# Antibody substitutions against a winged helix-turn-helix protein

The target is a winged helix-turn-helix domain-containing protein from Eubacteriales: MWGIELHTNSEISLARQIFLSLRKRILTGEILPGEPLPSTRELAKGLGTSRNTVCDAYDMLLTEGFIISRQGAPSRVAEGLHMIPGSTGSTQNTEKPSP

The starting Fv, with its heavy chain (HC) and light chain (LC) each numbered sequentially: VH: QVQLVQSGAEVKKPGASVKVSCKASGYTFTNYEISWVRQAPGQGLEWMGVIYSLGSTDYAQKLQGRVTMTTDTSTSTAYMELRSLRSDDTAVYYCARWDNYGTDVWGQGTTVTVSS VL: DIQMTQSPSSLSASVGDRVTITCRASEDIVRFLSWYQQKPGKAPKLLIYAGKKLLTGVPSRFSGSGSGTDFTLTISSLQPEDFATYYCQQDDDKATFGQGTKLEIK

The two are predicted to dock like this:
């Protein structure tokens, strides 16, 4: 799902692996600003991991300003992120993700 | 306004199939999951399954093999088909919008009666 | 599938009473537990999600607590409009409702 591969024998926790993979896709423009992420249930099913592991990864993305969340709406990629070269996105601005 | 409108009541014989539709409006259909819940007369709520926003499904174990959930994104409509109907499938069937925070929008319900 | 057991099955209480309803999961569901209220002839209404988070517009007399396998819904001061059946639902893996608790006002 979204090309995320998880390695259970890695020094990096499953939650952090999900976080790093999604962060990279956001920064390269593979997931565009304003684009919704899957629900935590859907991603957990697709990755074969616990719902809590996905929730932890989404919390890391939220805390570092890569996504936004609101009650009654899916989590979405934050607006105004600085994109890495090679992105397919057309949006460019000088704002950085908020801590 | 966010709304789920279901198809009308159905009367079926044992062994038949039923397909209930659930038309969504007032939100971006492909951003949310649709779950299906039924309630037999005088009984509690029974979760039937979900169709996820990307199109995969999960079904309650007792219904596995008899239920199919689909969507048509061009019409913002979800469908639930239950096959090989039995008298104990008589219930009100609800579709509901499901997200990370639970089920916040419910359809009006569709009564399906299975009688010989 | 994860099984959910509610207690009690039914309950009678007076206006102003503190009411507690419990829900037990057959396995650890962390915090993925919701509470619903259903009045006769109506679709259920979500009250609480993630074990303790109150949905916008739900009165503050409703609260949720617990984690893991044991969860509690509390109504701190029962009102006449709280007559209903209450359901817990886990949504950690698929979803499963408890059997319901019918709350009757004396």
């Amino acid at each position: 799902m979204w090309g995320i591969e998880l390695h259970t024998n890695s020094e990096i926790s499953l939650a952090r692996q999900i976080f790093l993979s999604l962060r990279k896709r956001i920064l390269t423009g593979e997931i565009l600003p304003g684009e919704p992420l899957p629900s935590t249930r859907e991603l957990a099913k697709g990755l074969g991991t616990s719902r809590n592991t996905v929730c932890d990864a989404y919390d890391m993305l939220l805390t570092e300003g890569f996504i936004i969340s609101r009650q009654g709406a899916p989590s979405r990629v934050a607006e105004g992120l600085h994109m890495i070269p090679g992105s397919t996105g057309s949006t460019q601005n000088t704002e950085k993700p908020s801590p | 306004q966010v709304q789920l409108v279901q198809s009308g009541a159905e009367v079926k014989k044992p062994g038949a199939s039923v397909k209930v539709s659930c038309k969504a409006s007032g939100y971006t259909f492909t951003n949310y999951e649709i779950s299906w819940v039924r309630q037999a007369p005088g009984q509690g709520l029974e979760w039937m399954g979900v169709i996820y926003s990307l199109g995969s499904t999960d079904y309650a174990q007792k219904l596995q093999g008899r239920v199919t959930m689909t969507t048509d994104t061009s019409t913002s409509t979800a469908y639930m088909e239950l096959r090989s109907l039995r008298s104990d499938d008589t219930a009100v069937y609800y579709c509901a919008r499901w997200d990370n925070y639970g089920t916040d929008v419910w359809g009006q319900g569709t009564t399906v009666t299975v009688s010989s | 599938d994860i099984q959910m057991t509610q207690s009690p099955s039914s309950l009678s209480a007076s206006v102003g009473d503190r009411v507690t309803i419990t829900c037990r999961a057959s396995e650890d569901i962390v915090r993925f537990l919701s509470w619903y209220q259903q009045k006769p002839g109506k679709a259920p209404k979500l009250l609480i999600y993630a074990g303790k988070k109150l949905l916008t517009g739900v009165p503050s007399r409703f609260s949720g607590s617990g984690s893991g396998t044991d969860f509690t819904l509390t109504i701190s001061s029962l009102q006449p409009e709280d007559f209903a059946t209450y359901y817990c639902q886990q949504d950690d893996d698929k979803a499963t409702f408890g059997q319901g608790t019918k709350l009757e006002i004396k």

All structures and binding outcomes here come from computed predictions of the interface, not from measurement.

## CDR-H2 and the light-chain framework

What does HC T57->E do in CDR-H2, where the threonine only grazes target K45?

Result: Predicted binding is essentially unchanged, so the parent sequence stays. Glutamate could pair with a lysine, but E57 remains at the fringe of K45 and forms no salt bridge.

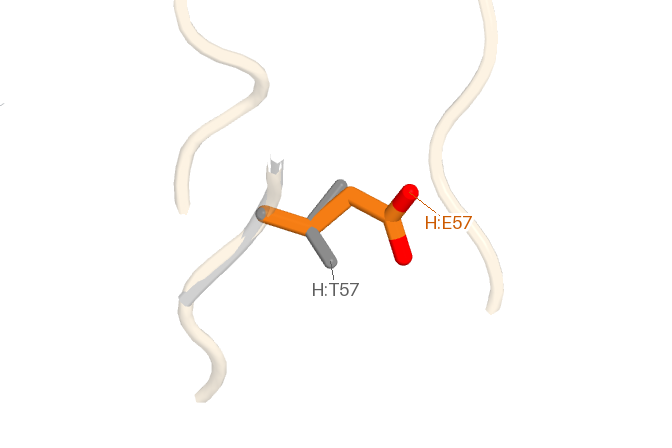
HC T57->E, with the old side chain gray and the new one orange; target residues, blue in the close-ups, are too distant to be drawn here. Here and below, any dashes link polar atoms that lie close in one sampled model; the text counts only contacts that most of the models share.

How does LC Y49->K fare, at a framework tyrosine that brushes target Q71?

Result: The variant is a poorer predicted binder and is dropped. K49 is just as marginal a contact, while HC Y101 loses its hold on target R70 and Q71. The tyrosine may help support neighboring CDR-H3.

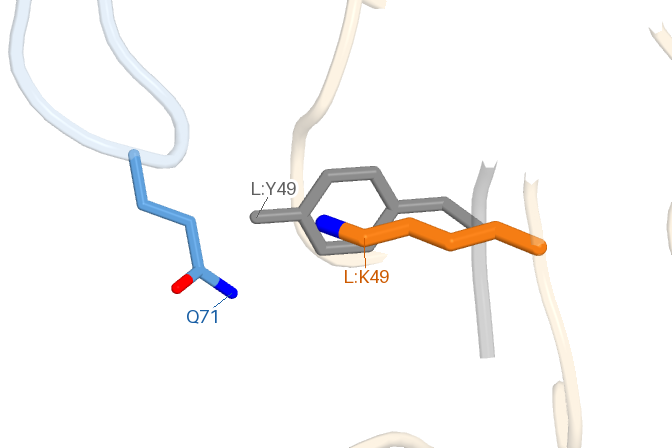
LC Y49->K beside target Q71.

## CDR-H1, CDR-H3 and the target's loops

HC N31, in CDR-H1, rests against target P36 and P74. What follows from HC N31->W?

Result: The substitution is predicted to strengthen binding and enters the parent sequence. W31 keeps the proline contacts and also reaches target R76. Its broad indole probably covers proline rings and an arginine side chain better than a small amide can.

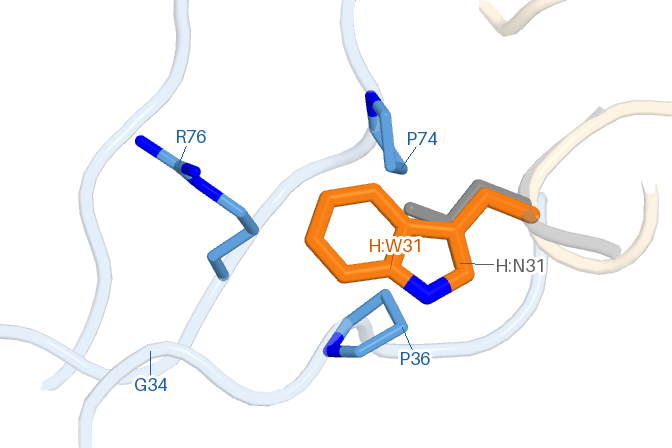
HC N31->W with target G34, P36, P74 and R76.

What about HC Y101->S, which removes a CDR-H3 ring lying against target R70 and Q71?

Result: This is a better predicted binder and becomes the parent sequence. S101 hydrogen-bonds to the backbone of target G72. HC D99 gains contact with G72 as HC Y32 loses it, and LC Y49 now leans on target Q71 and hydrogen-bonds to it. The smaller residue seems to let this target loop settle between the chains.

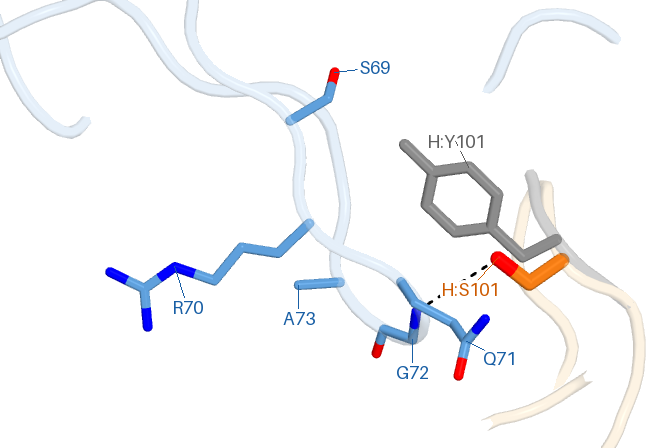
HC Y101->S along the target loop from S69 to A73.

HC W31 spans target P36, P74 and R76. How does HC W31->D compare?

Result: The predicted effect is negative, and tryptophan stays. D31 makes a salt bridge with R76 but gives up the prolines, while HC N100 gains contact with target T40. Covering this patch apparently matters more than matching its charge.

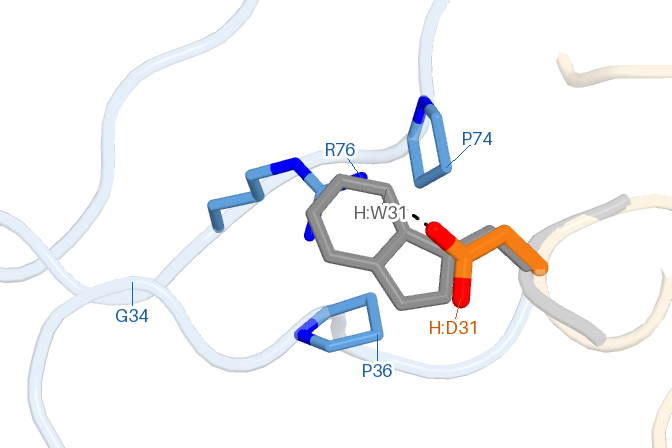
HC W31->D with target G34, P36, P74 and R76.

## Around the target's helices

What happens with HC S53->T + D99->S + N100->D? In CDR-H2, S53 hydrogen-bonds to target E42. In CDR-H3, D99 touches target G72 and bonds to target R41 through its backbone, while N100 meets target S39 and hydrogen-bonds to target T40.

Result: The combination is computed to be favorable, and all three are carried forward. D100 keeps the T40 bonds and adds a salt bridge to target R51, T53 adds a backbone bond to E42, and S99 largely withdraws. HC W98 gains S39 and R51, and HC Y32 regains G72, although LC D91 loses its bridge to R41 and HC L54 lies less closely against E42. The new charge pair is a plausible cause, but this step cannot assign the credit.

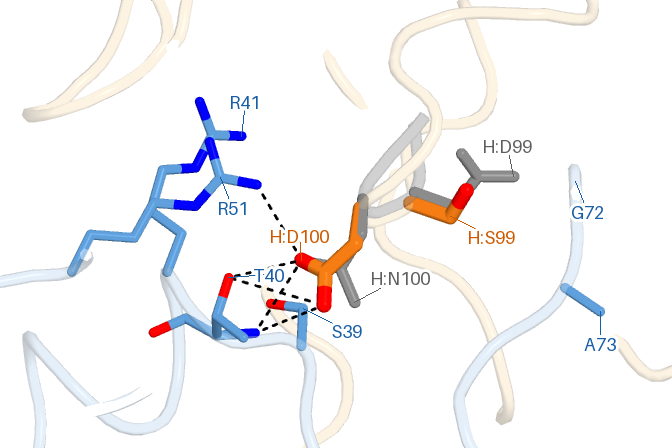
HC N100->D + D99->S with target S39, T40, R41, R51, G72 and A73.

In CDR-L1, LC F32 lies across target R51, N52 and C55. What is the effect of LC F32->T?

Result: The variant is expected to be a much weaker binder and is set aside. T32 still touches R51 and N52 but no longer reaches C55. It hydrogen-bonds to N52, as LC I29 and D92 now do, while LC R31 stops doing so. New polar bonds seem a poor replacement for an aromatic face on this helix.

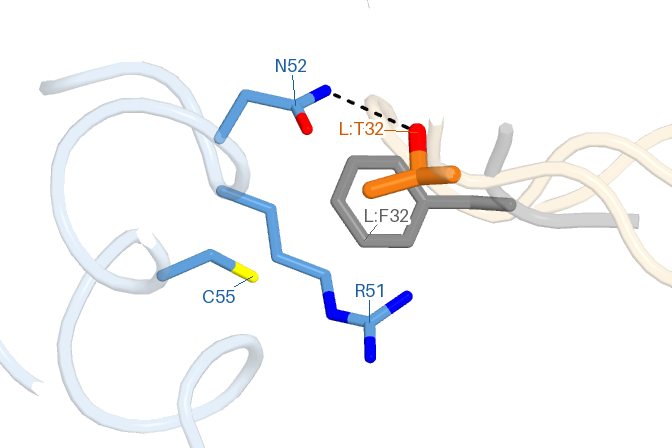
LC F32->T against target R51, N52 and C55.

HC T53 holds target E42 through side-chain and backbone hydrogen bonds. Where does HC T53->R lead?

Result: The computed effect is neutral, and threonine remains. R53 bonds to the backbone of target P36 instead of pairing with E42, and HC L54 settles back against E42. The gains may simply offset the losses.

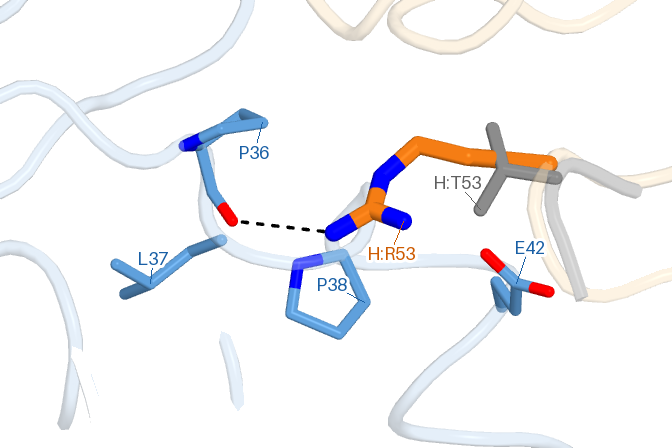
HC T53->R near target P36, L37, P38 and E42.

What comes of LC D91->Y, at a CDR-L3 aspartate that meets target R51 with a salt bridge and a backbone hydrogen bond?

Result: Predicted binding weakens sharply, so D91 is kept. Y91 retains the backbone bond and lies against R51, but the salt bridge is gone, and HC Y32 loses contact with target G72. R51 probably needs the negative charge here, though the added bulk may also hurt.

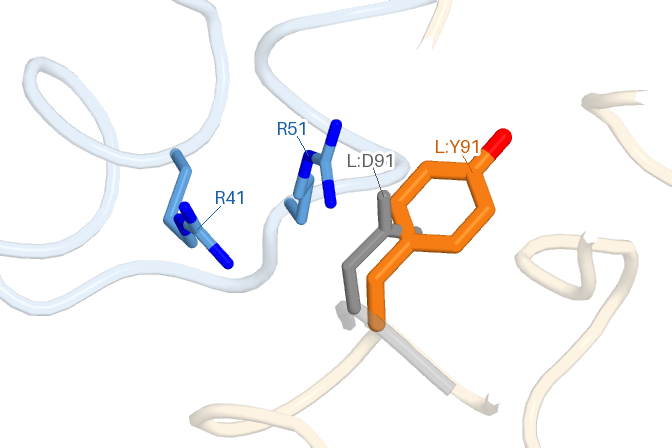
LC D91->Y with target R41 and R51.

## CDR-L2 and the heavy-chain loops

LC L55, in CDR-L2, sits against target Q71. How does LC L55->N turn out?

Result: The variant is about as good a predicted binder as the parent sequence, which is retained. N55 only skims Q71, suggesting that the leucine contact contributes little.

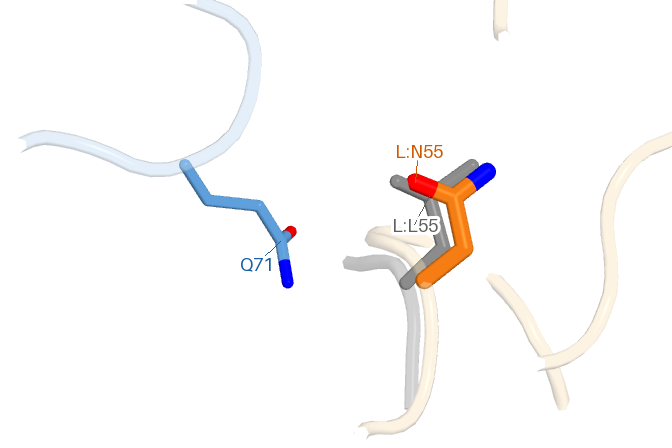
LC L55->N beside target Q71.

What does HC W31->L + L54->Y + D58->W do? W31 covers target P36, P74 and R76. In CDR-H2, L54 touches target M1 and bonds to target E42 through its backbone, and D58 forms a salt bridge with target K45.

Result: The set is computed to be strongly unfavorable and is discarded. L31 keeps the prolines but misses R76. Y54 touches M1 and E42 without the backbone bond, W58 meets K45 without a charge to pair with it, and HC Y52 loses target R41. Shrinking position 31 and crowding CDR-H2 could both contribute.

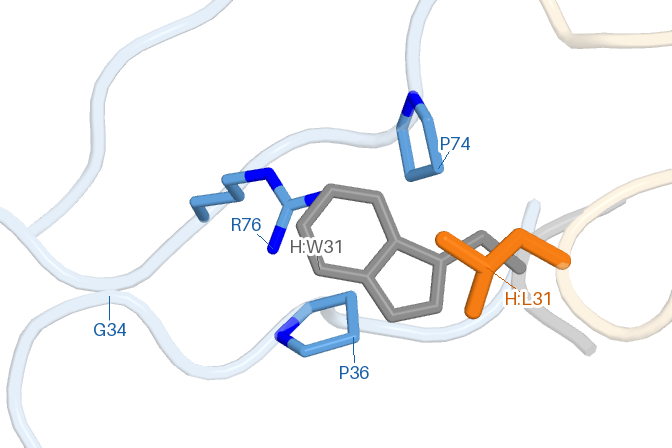
HC W31->L with target G34, P36, P74 and R76.

How does HC Y32->R + T53->P + L54->F fare? In CDR-H1, Y32 lies along target G72, A73 and P74 and hydrogen-bonds to the G72 backbone. T53 and L54 both bond to target E42, and L54 touches target M1.

Result: This is a far poorer predicted binder, and none of the three is adopted. R32 keeps the G72 bond but loses the ring's broad contact. P53, with no hydroxyl or backbone NH, stops bonding to E42. F54 keeps its backbone bond and spreads over target M1, W2 and E42. The losses at 32 and 53 are likely causes, but cannot be separated.

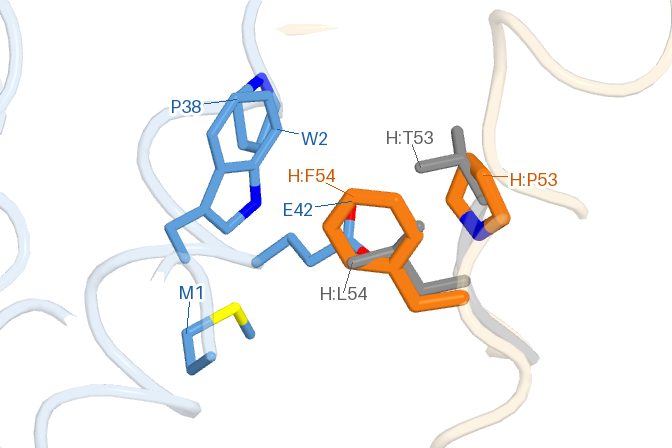
HC L54->F + T53->P near target M1, W2, P38 and E42.

HC D58 lies against target K45 in a salt bridge. What does HC D58->S change?

Result: There is no appreciable predicted effect, and the parent sequence stands. S58 makes only glancing contact with K45, so the bridge appears dispensable, perhaps because water competes for both charges.

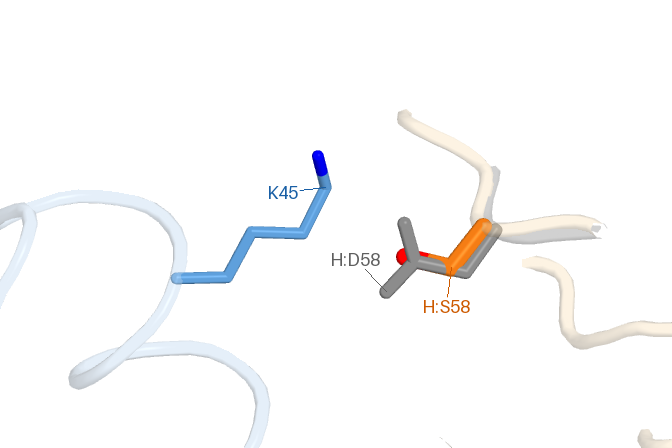
HC D58->S beside target K45.

And HC Y52->K, at a CDR-H2 tyrosine that rests on target R41, E42 and K45?

Result: The substitution is predicted to weaken binding and is not kept. K52 touches only E42, HC T53 loses its backbone bond to E42, and HC D58 fits less snugly against K45. A ring can lie across these long side chains, whereas lysine probably suffers from the positive charges of R41 and K45.

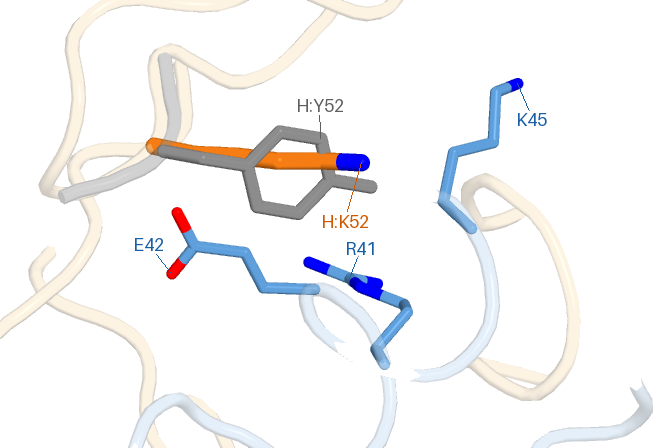
HC Y52->K with target R41, E42 and K45.

What follows from HC L54->N + HC W98->G + LC L55->Q? HC L54 touches target M1 and bonds to target E42, HC W98 in CDR-H3 meets target S39, R41 and R51, and LC L55 adjoins target Q71.

Result: Expected binding stays about level, leaving the parent sequence in place. N54 keeps the backbone bond to E42 but leaves M1, G98 makes no lasting contact, and Q55 scarcely reaches Q71. HC D58 also loses its bridge to target K45. The contacts do not explain why so much loss is tolerated.

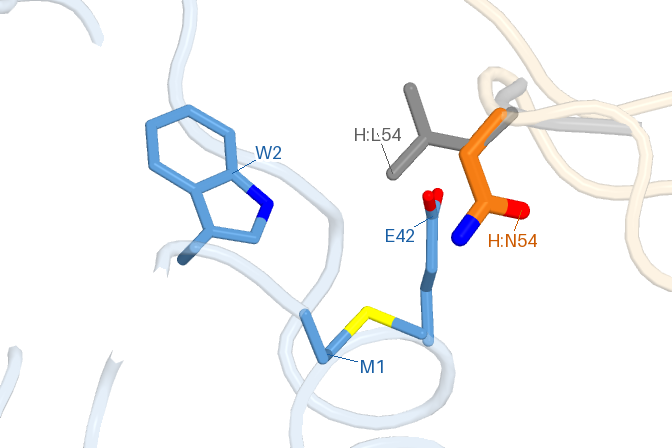
HC L54->N near target M1, W2 and E42.

What is the effect of HC Y32->F + S56->D + D58->S? Y32 lines target G72, A73 and P74 and bonds to the G72 backbone. In CDR-H2, S56 brushes target K45, and D58 pairs with it.

Result: The predicted effect is negligible, and the parent sequence is unchanged. F32 keeps the ring contacts without the hydrogen bond, D56 takes over the K45 salt bridge, and HC Y52 loses target R41. This suggests that the ring at 32 matters more than its hydroxyl, though the other substitutions could mask a cost.

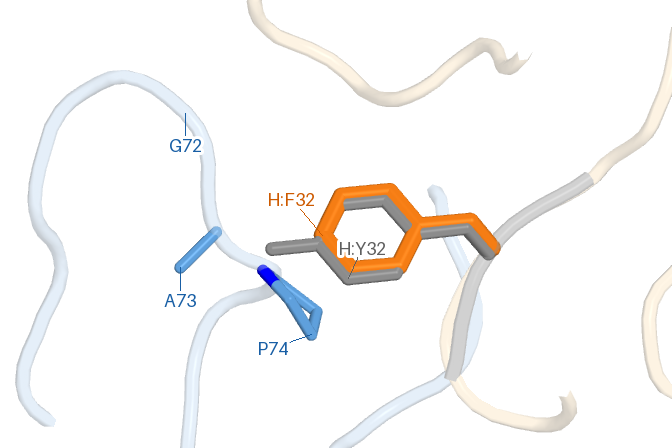
HC Y32->F against target G72, A73 and P74.

## What this target wants from a binder

The best design carries HC N31->W + S53->T + D99->S + N100->D + Y101->S. It is expected to be a much stronger binder than the starting Fv, and its interface is predicted with confidence.

Its sequence is: VH: QVQLVQSGAEVKKPGASVKVSCKASGYTFTWYEISWVRQAPGQGLEWMGVIYTLGSTDYAQKLQGRVTMTTDTSTSTAYMELRSLRSDDTAVYYCARWSDSGTDVWGQGTTVTVSS VL: DIQMTQSPSSLSASVGDRVTITCRASEDIVRFLSWYQQKPGKAPKLLIYAGKKLLTGVPSRFSGSGSGTDFTLTISSLQPEDFATYYCQQDDDKATFGQGTKLEIK

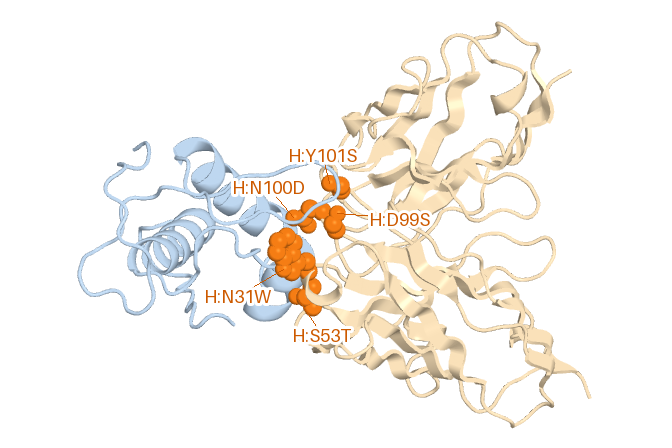
The final complex, with the target pale blue, the binder pale orange and the side chains that differ from the start as orange spheres.

The predictions favor aromatic side chains over broad patches: HC W31 on target P36, P74 and R76, LC F32 on target R51, N52 and C55, and HC Y52 on target R41, E42 and K45. LC Y49 suits target Q71, and a ring at HC 32 probably suits target G72 to P74.

They also favor negative charge at target R51, supplied by LC D91 and probably HC D100, although D100 is only tested in combination. At HC 101, a small serine that bonds to the backbone of target G72 is preferred to tyrosine. HC 53, 57 and 58 and LC 55 tolerate the single substitutions tried, and the salt bridge to target K45 looks optional.

The predictions argue against trading the rings at HC 31, HC 52, LC 32 or LC 49 for the polar or charged residues tried, even where a new hydrogen bond or salt bridge appears, and against replacing the charge of LC D91 with aromatic bulk.